# Fitting a minibinder to an FK506-binding protein

A tryptophan lies at the bottom of the pocket in the FK506-binding protein of Neisseria meningitidis serogroup C, ringed by aromatic and aliphatic side chains. Variants of an 89-residue minibinder were compared against this site, each made from the parent sequence, meaning the best design up to that point. Every structure and every verdict on binding here came from prediction, with nothing measured.

Target sequence: MGSLIIEDLQESFGKEAVKGKEITVHYTGWLEDGTKFDSSLDRRQPLTITLGVGQVIKGWDEGFGGMKEGGKRKLTIPSEMGYGAHGAGGVIPPHATLIFEVELLKVYE

Starting binder: MRRRLRRPVKSMGFITLANLLENILRRRYGDLDIEFEVEYEYDENGEVDPDDARMFLYVDDEEFEVELDQEEDSIEDLIERSKRILESR

A model of the two together, with the target as the first chain:
């Protein structure tokens, strides 16, 4: 069983993302082999979520906490906190470790 | 009776799931205007309640409900249901 690995790629000093706040992010997700499986940047449409309430995979709910506006993180997410044993129809293998790069664009009150 | 004790794991979150489904289907059906939305409620602990979620597929201004089976559906199962909708329209 793996653990969530959080690496800050870019520091910032804006508002902090905490549980219960709405936030807007850009993200890109890859498999360990470098295959990109999803990106908000490819859609040119950032994603807005409420943090820490189960709207998103557990690796995000735990991995975005403490980010500040303008910050960037790399998250290495074990399958238990991502798409688990089921995977996603040949796109994401069963038990896959996921790599995400995330930029926090906005924290709402 | 507490519903949480019967609940298997729901590790994906409906927003993350919907976004992934959109990405997969848009790659397959390139020029269609495909969106997924999920309607859901919060439980007594302020977290998303998976038992009250409904998923909708929008394609070219038409709305279709995608059945969510609370049994451990894979993303593949949801992809296949969505493909059937798209191919039957």
């Amino acid at each position: 069983m793996g653990s969530l690995i959080i690496e800050d790629l870019q520091e910032s000093f804006g508002k902090e993302a905490v549980k219960g706040k709405e936030i807007t992010v850009h993200y890109t997700g890859w498999l360990e082999d470098g295959t990109k499986f999803d990106s908000s940047l490819d859609r040119r449409q950032p994603l807005t979520i409420t943090l820490g309430v189960g709207q998103v995979i557990k690796g995000w709910d735990e991995g975005f906490g403490g980010m500040k506006e303008g910050g960037k993180r790399k998250l290495t997410i074990p399958s238990e906190m991502g798409y688990g044993a089921h995977g996603a129809g040949g796109v994401i293998p069963p038990h896959a470790t996921l790599i995400f790069e995330v930029e926090l664009l906005k924290v709402y009150e | 009776m507490r519903r949480r004790l019967r609940r298997p794991v729901k590790s994906m979150g409906f927003i993350t799931l919907a976004n992934l489904l959109e990405n997969i289907l848009r790659r397959r059906y390139g020029d269609l205007d495909i969106e997924f939305e999920v309607e859901y409620e919060y439980d007594e602990n302020g977290e998303v309640d998976p038992d009250d979620a409904r998923m909708f597929l929008y394609v070219d201004d038409e709305e279709f409900e995608v059945e969510l089976d609370q049994e451990e559906d894979s993303i593949e199962d949801l992809i296949e249901r969505s493909k059937r909708i798209l191919e039957s329209r």

## The first helix and its flanks

The first variant, Thr16Asp in the binder's first helix, was a far poorer predicted binder. Threonine had rested against target Val56 and Ile57 and hydrogen-bonded to the Ile57 backbone. With aspartate, no reliable complex emerged, probably because burying a charge among such greasy neighbours is costly.

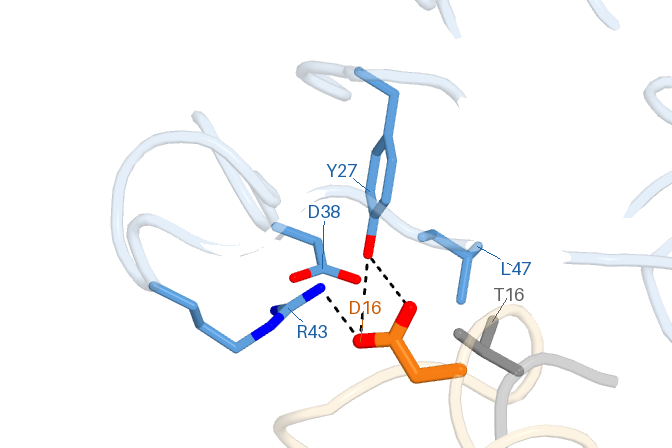
Thr16Asp, with the old binder overlaid on the new pose, showing the old side chain in gray, the new in orange, and target Tyr27, Asp38, Arg43 and Leu47 in blue. Each close-up shows one of several predicted models, with close polar atoms joined by dashes; the text counts only contacts that most of the models share.

Pairing Arg7Asn with Tyr40Phe left computed binding about level. Binder position 7, in a loop, had no stable contact either way. On the binder's first strand, Phe40 still leaned on target Gln55 but lacked the tyrosine's hydrogen bond, suggesting that this bond mattered little.

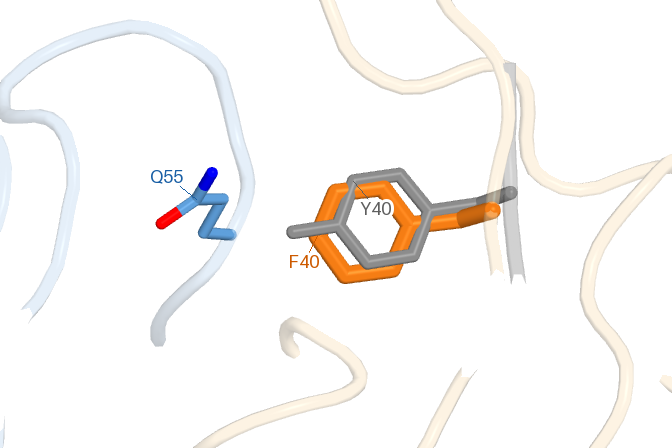
Tyr40Phe beside target Gln55.

Met12Asp together with Thr16Leu was predicted to bind worse, and the binder's placement became uncertain. Binder Met12 had lain against target Tyr83 and shared a backbone hydrogen bond with Ile57. Aspartate offers little nonpolar surface, and leucine lacks threonine's hydroxyl, so either substitution could have been responsible.

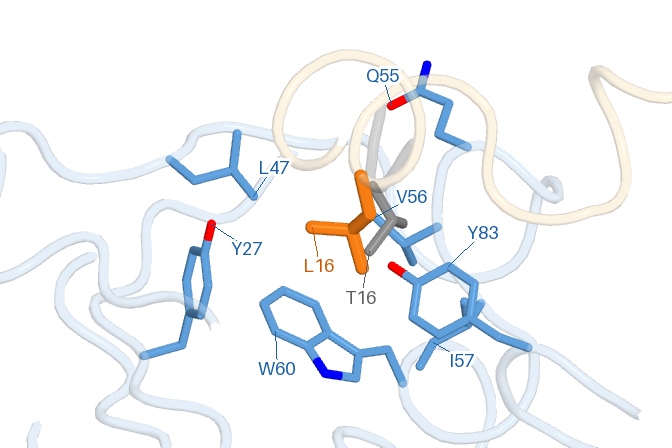
Thr16Leu among target residues including Val56, Ile57 and Trp60.

With Thr16Asn, Asn23Ile and Ile75Val, computed binding went up sharply, making this the parent sequence. Binder Asn16 kept threonine's contacts with target Val56 and Ile57. Ile23 gave up a hydrogen bond to the target's Phe37 backbone but stayed against Asp38, while Val75, in the second helix, held target Ala88 and let go of Tyr83. These contacts did not readily explain so large a gain, and this variant alone could not assign the credit.

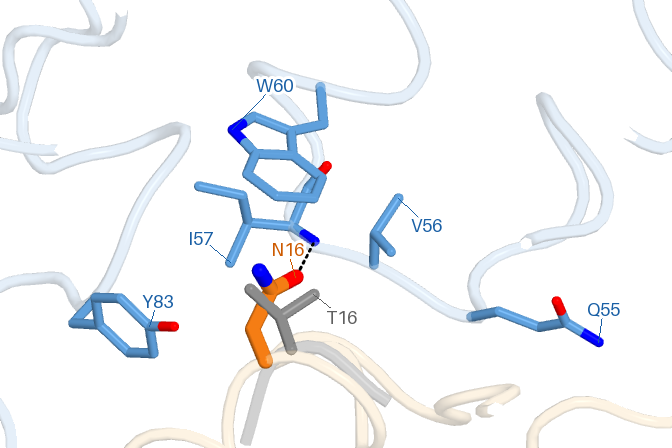
Thr16Asn with target Gln55, Val56, Ile57, Trp60 and Tyr83.

## An outlying loop and the pocket rim

Asp52Arg was predicted to bind about as well as the parent sequence and was not kept. Neither side chain at this binder loop position engaged the target steadily, which may be why reversing the charge was tolerated.

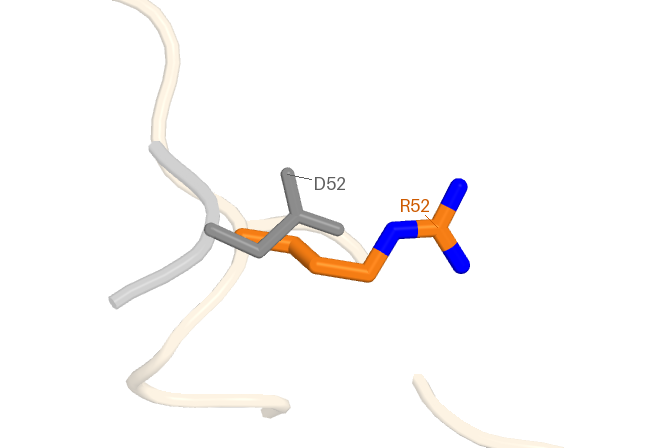
Asp52Arg, with no target residue near enough to draw.

Combining Asn19Trp and Arg27Leu gave a much poorer predicted binder, with no dependable pose. Binder Asn19 had hydrogen-bonded to target Tyr27 and met Arg43 through both packing and a backbone hydrogen bond, whereas Arg27 only grazed target Val91. A bulky indole in that polar niche was the likelier culprit, though neither substitution was tested alone.

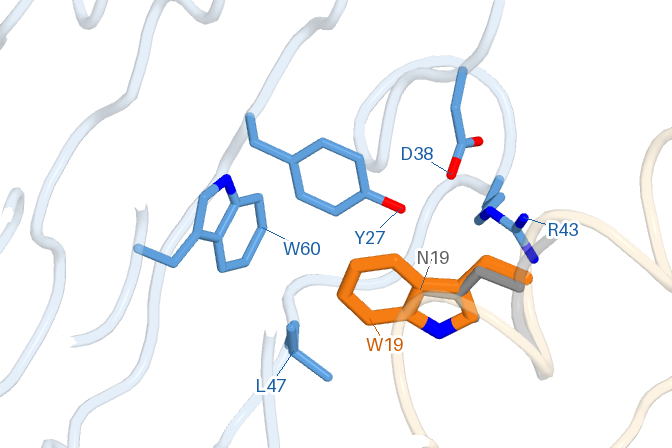
Asn19Trp with target Tyr27, Asp38, Arg43, Leu47 and Trp60.

## The pocket floor and the loop before the helix

Reverting with Asn16Thr made little difference to computed binding, so the parent sequence stood. Threonine added a contact with target Trp60, the pocket's tryptophan, and kept the hydrogen bond to the Ile57 backbone. Both small, neutral, polar residues apparently fitted, implying that the earlier gain came from Asn23Ile, Ile75Val or both.

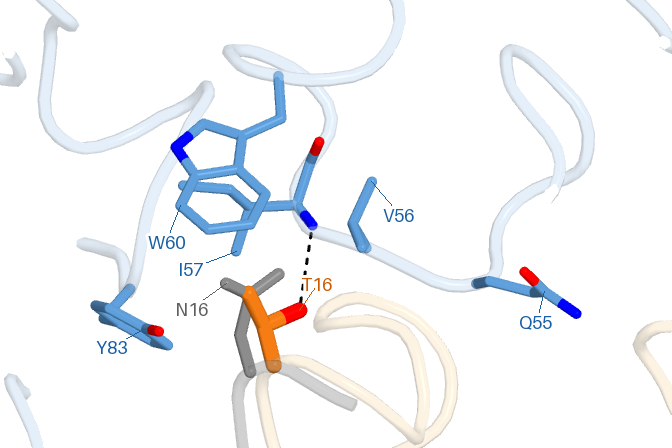
Asn16Thr near target Val56, Ile57 and Trp60.

When Asn16Thr came with Arg7Asn, computed binding went up slightly, and both were carried forward. Thr16 again reached target Trp60, and Asn7 settled against target His86, where arginine had found no lasting partner. That contact may have supplied the edge, although Arg7Asn had brought no gain alongside Tyr40Phe.

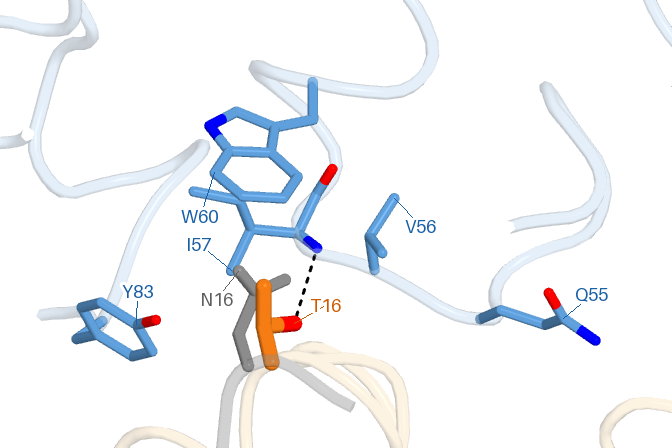
Asn16Thr in the double variant, with target Gln55, Val56, Ile57, Trp60 and Tyr83.

Gly13Tyr was predicted to bind far worse. The glycine, in the loop entering the binder's first helix, had skimmed target Gly54, Gln55 and Val56, and the variant could not be placed with confidence. There was probably no room for a ring, or the loop needed glycine's unusual backbone freedom.

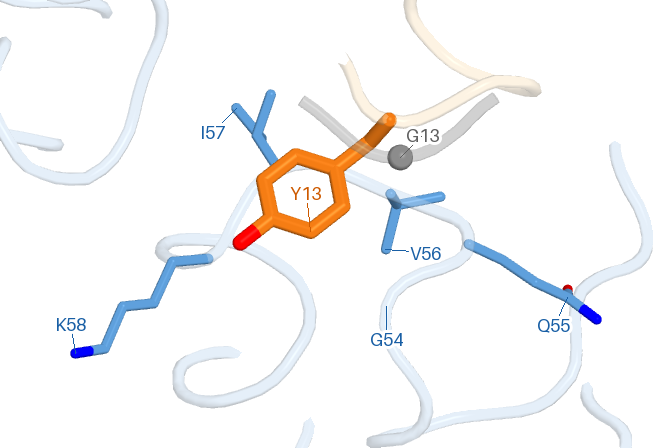
Gly13Tyr alongside target residues Gly54 to Lys58.

The triple substitution Met12Tyr, Leu20Tyr and Ile24Leu sent computed binding steeply down. Tyr12 preserved methionine's contacts and added a hydrogen bond to the target's Gly87 backbone. Tyr20 bonded to the backbone of target Ala88 and Gly89 but left Tyr83, and Leu24 lost those same two residues, keeping only target Val91. Binder Asn19 also lost contacts with target Arg43. The new hydrogen bonds seemingly could not repay the disturbed packing.

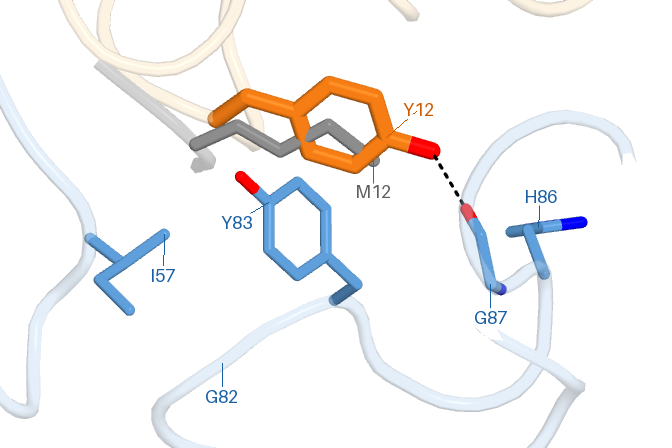
Met12Tyr with target Ile57, Gly82, Tyr83, His86 and Gly87.

## The edge around target Gln55

A variant carrying Tyr40Ser, Tyr42Arg and Val75Met was a poorer predicted binder. Ser40 replaced the ring's packing against target Gln55 with a hydrogen bond, binder position 42 remained at the fringe near target Glu22, and Met75 merely brushed target Ala88, where valine had sat snugly. Looser packing at position 40 or 75 was a plausible cause.

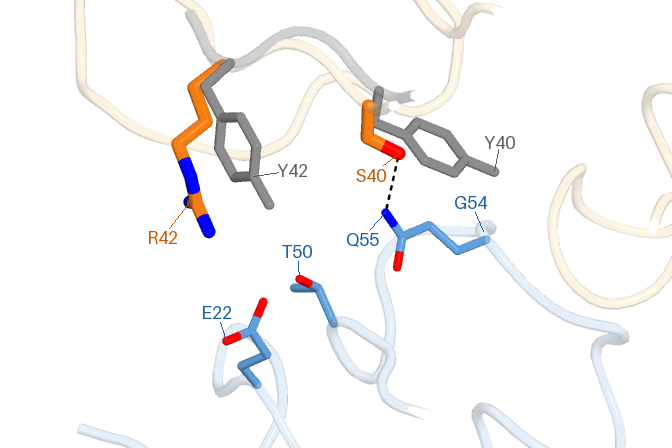
Tyr40Ser and Tyr42Arg with target Glu22, Thr50, Gly54 and Gln55.

Phe14Leu, at the start of the first helix, was predicted to bind better and joined the parent sequence. Its backbone hydrogen bond with target Gln55 persisted. Elsewhere, binder Thr16 gained a backbone hydrogen bond to target Tyr83, and binder Val48 met target Val53. The smaller side chain may have helped indirectly, by letting the helix settle.

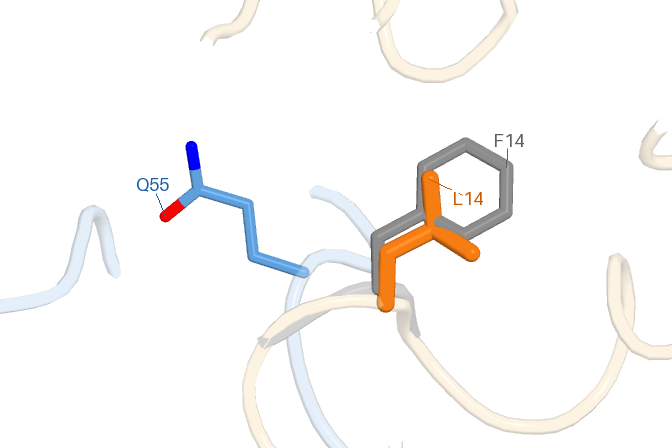
Phe14Leu next to target Gln55.

On its own, Tyr42Arg made a slightly better predicted binder and was retained. The tyrosine in this binder loop had no consistent contact, while arginine came just within reach of target Glu22, perhaps adding weak electrostatic attraction. This pointed to Tyr40Ser or Val75Met as the source of the earlier loss.

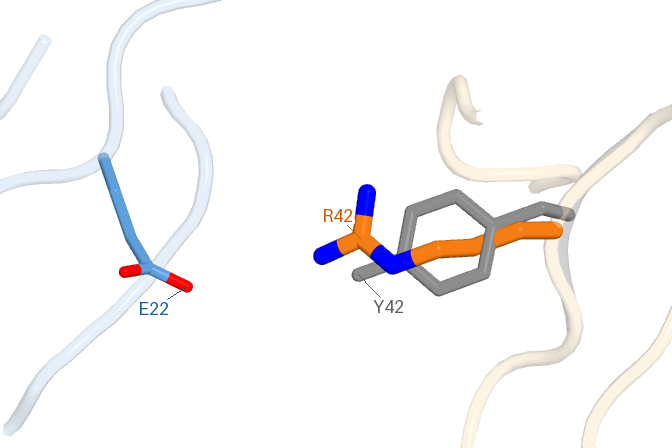
Tyr42Arg and target Glu22.

## The helix face over the pocket

Computed binding dropped a long way with Gly13Leu, Asn19Trp and Glu22Gln, and no trustworthy pose remained. The variant added bulk where binder Gly13 passed target Gly54 to Ile57, replaced the asparagine bonded to target Tyr27, and removed the charge behind binder Glu22's salt bridge with target Arg43. Any of the three could have contributed.

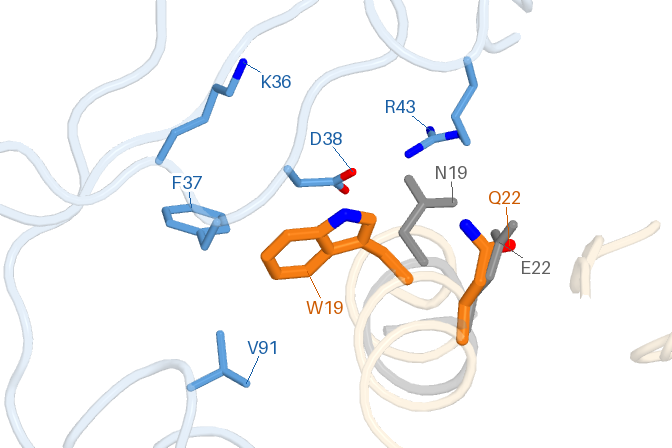
Asn19Trp and Glu22Gln, with the old binder overlaid on the new pose, near target Phe37, Asp38 and Arg43.

Thr16Phe produced a far poorer predicted binder. The ring reached widely into the pocket, touching target Tyr27, Leu47, Val56, Ile57, Trp60 and Phe100. However, threonine's hydrogen bonds to target Ile57 and Tyr83 vanished, and binder Leu20 and Ile23 lost their hold on target Val91. Filling the pocket seemed to come at the expense of polar anchoring and the fit of the helix.

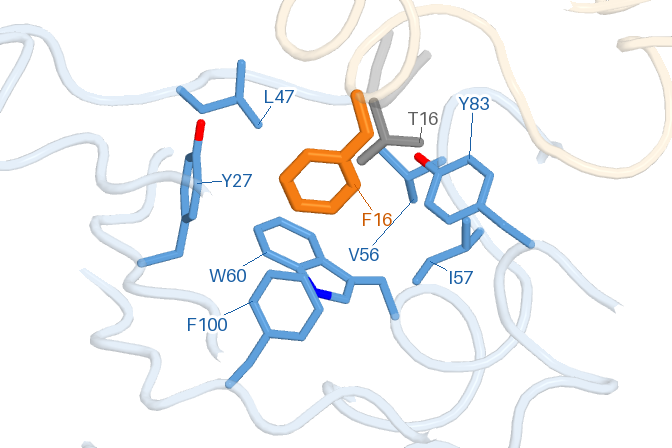
Thr16Phe amid target Tyr27, Leu47, Val56, Ile57, Trp60, Tyr83 and Phe100.

## The whole interface

The best design overall carried Arg7Asn, Phe14Leu, Asn23Ile, Tyr42Arg and Ile75Val. It had a confidently modelled interface and was predicted to bind far better than the start.

Final binder: MRRRLRNPVKSMGLITLANLLEIILRRRYGDLDIEFEVEYERDENGEVDPDDARMFLYVDDEEFEVELDQEEDSVEDLIERSKRILESR

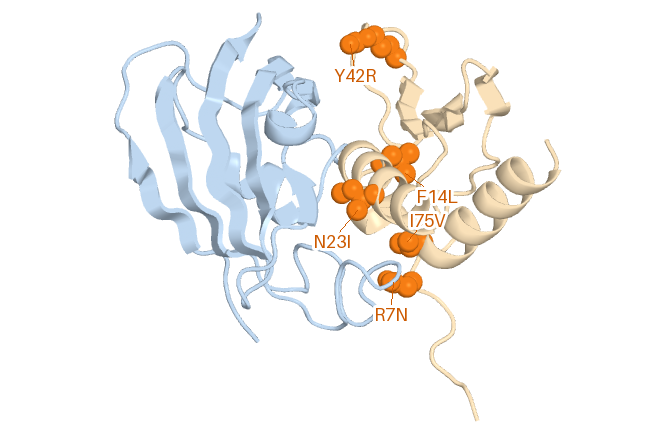
The final complex, with the target in pale blue, the binder in pale orange and side chains that differ from the start as orange spheres.

The predictions favored a binder whose backbone at positions 12, 14 and 15 hydrogen-bonded to target Gln55 and Ile57, with glycine at 13 and leucine rather than phenylalanine at 14. Position 16 did best with a small, neutral hydrogen-bonding side chain, either threonine or asparagine. Around it, binder Ile15 covered target Leu47 and Ile49, while the nonpolar Met12, Leu20, Ile23, Ile24 and Val75 lined the target loop from Tyr83 to Ile92. Binder Asn19 and Glu22 supplied polar partners for target Tyr27 and Arg43, and an aromatic ring at 40 rested on target Gln55.

The predictions disfavored aspartate or bulk at binder position 16 and large side chains at 13. Less certainly, since these changes came in combinations, they also argued against tryptophan at 19 and against trading established packing for extra hydrogen bonds.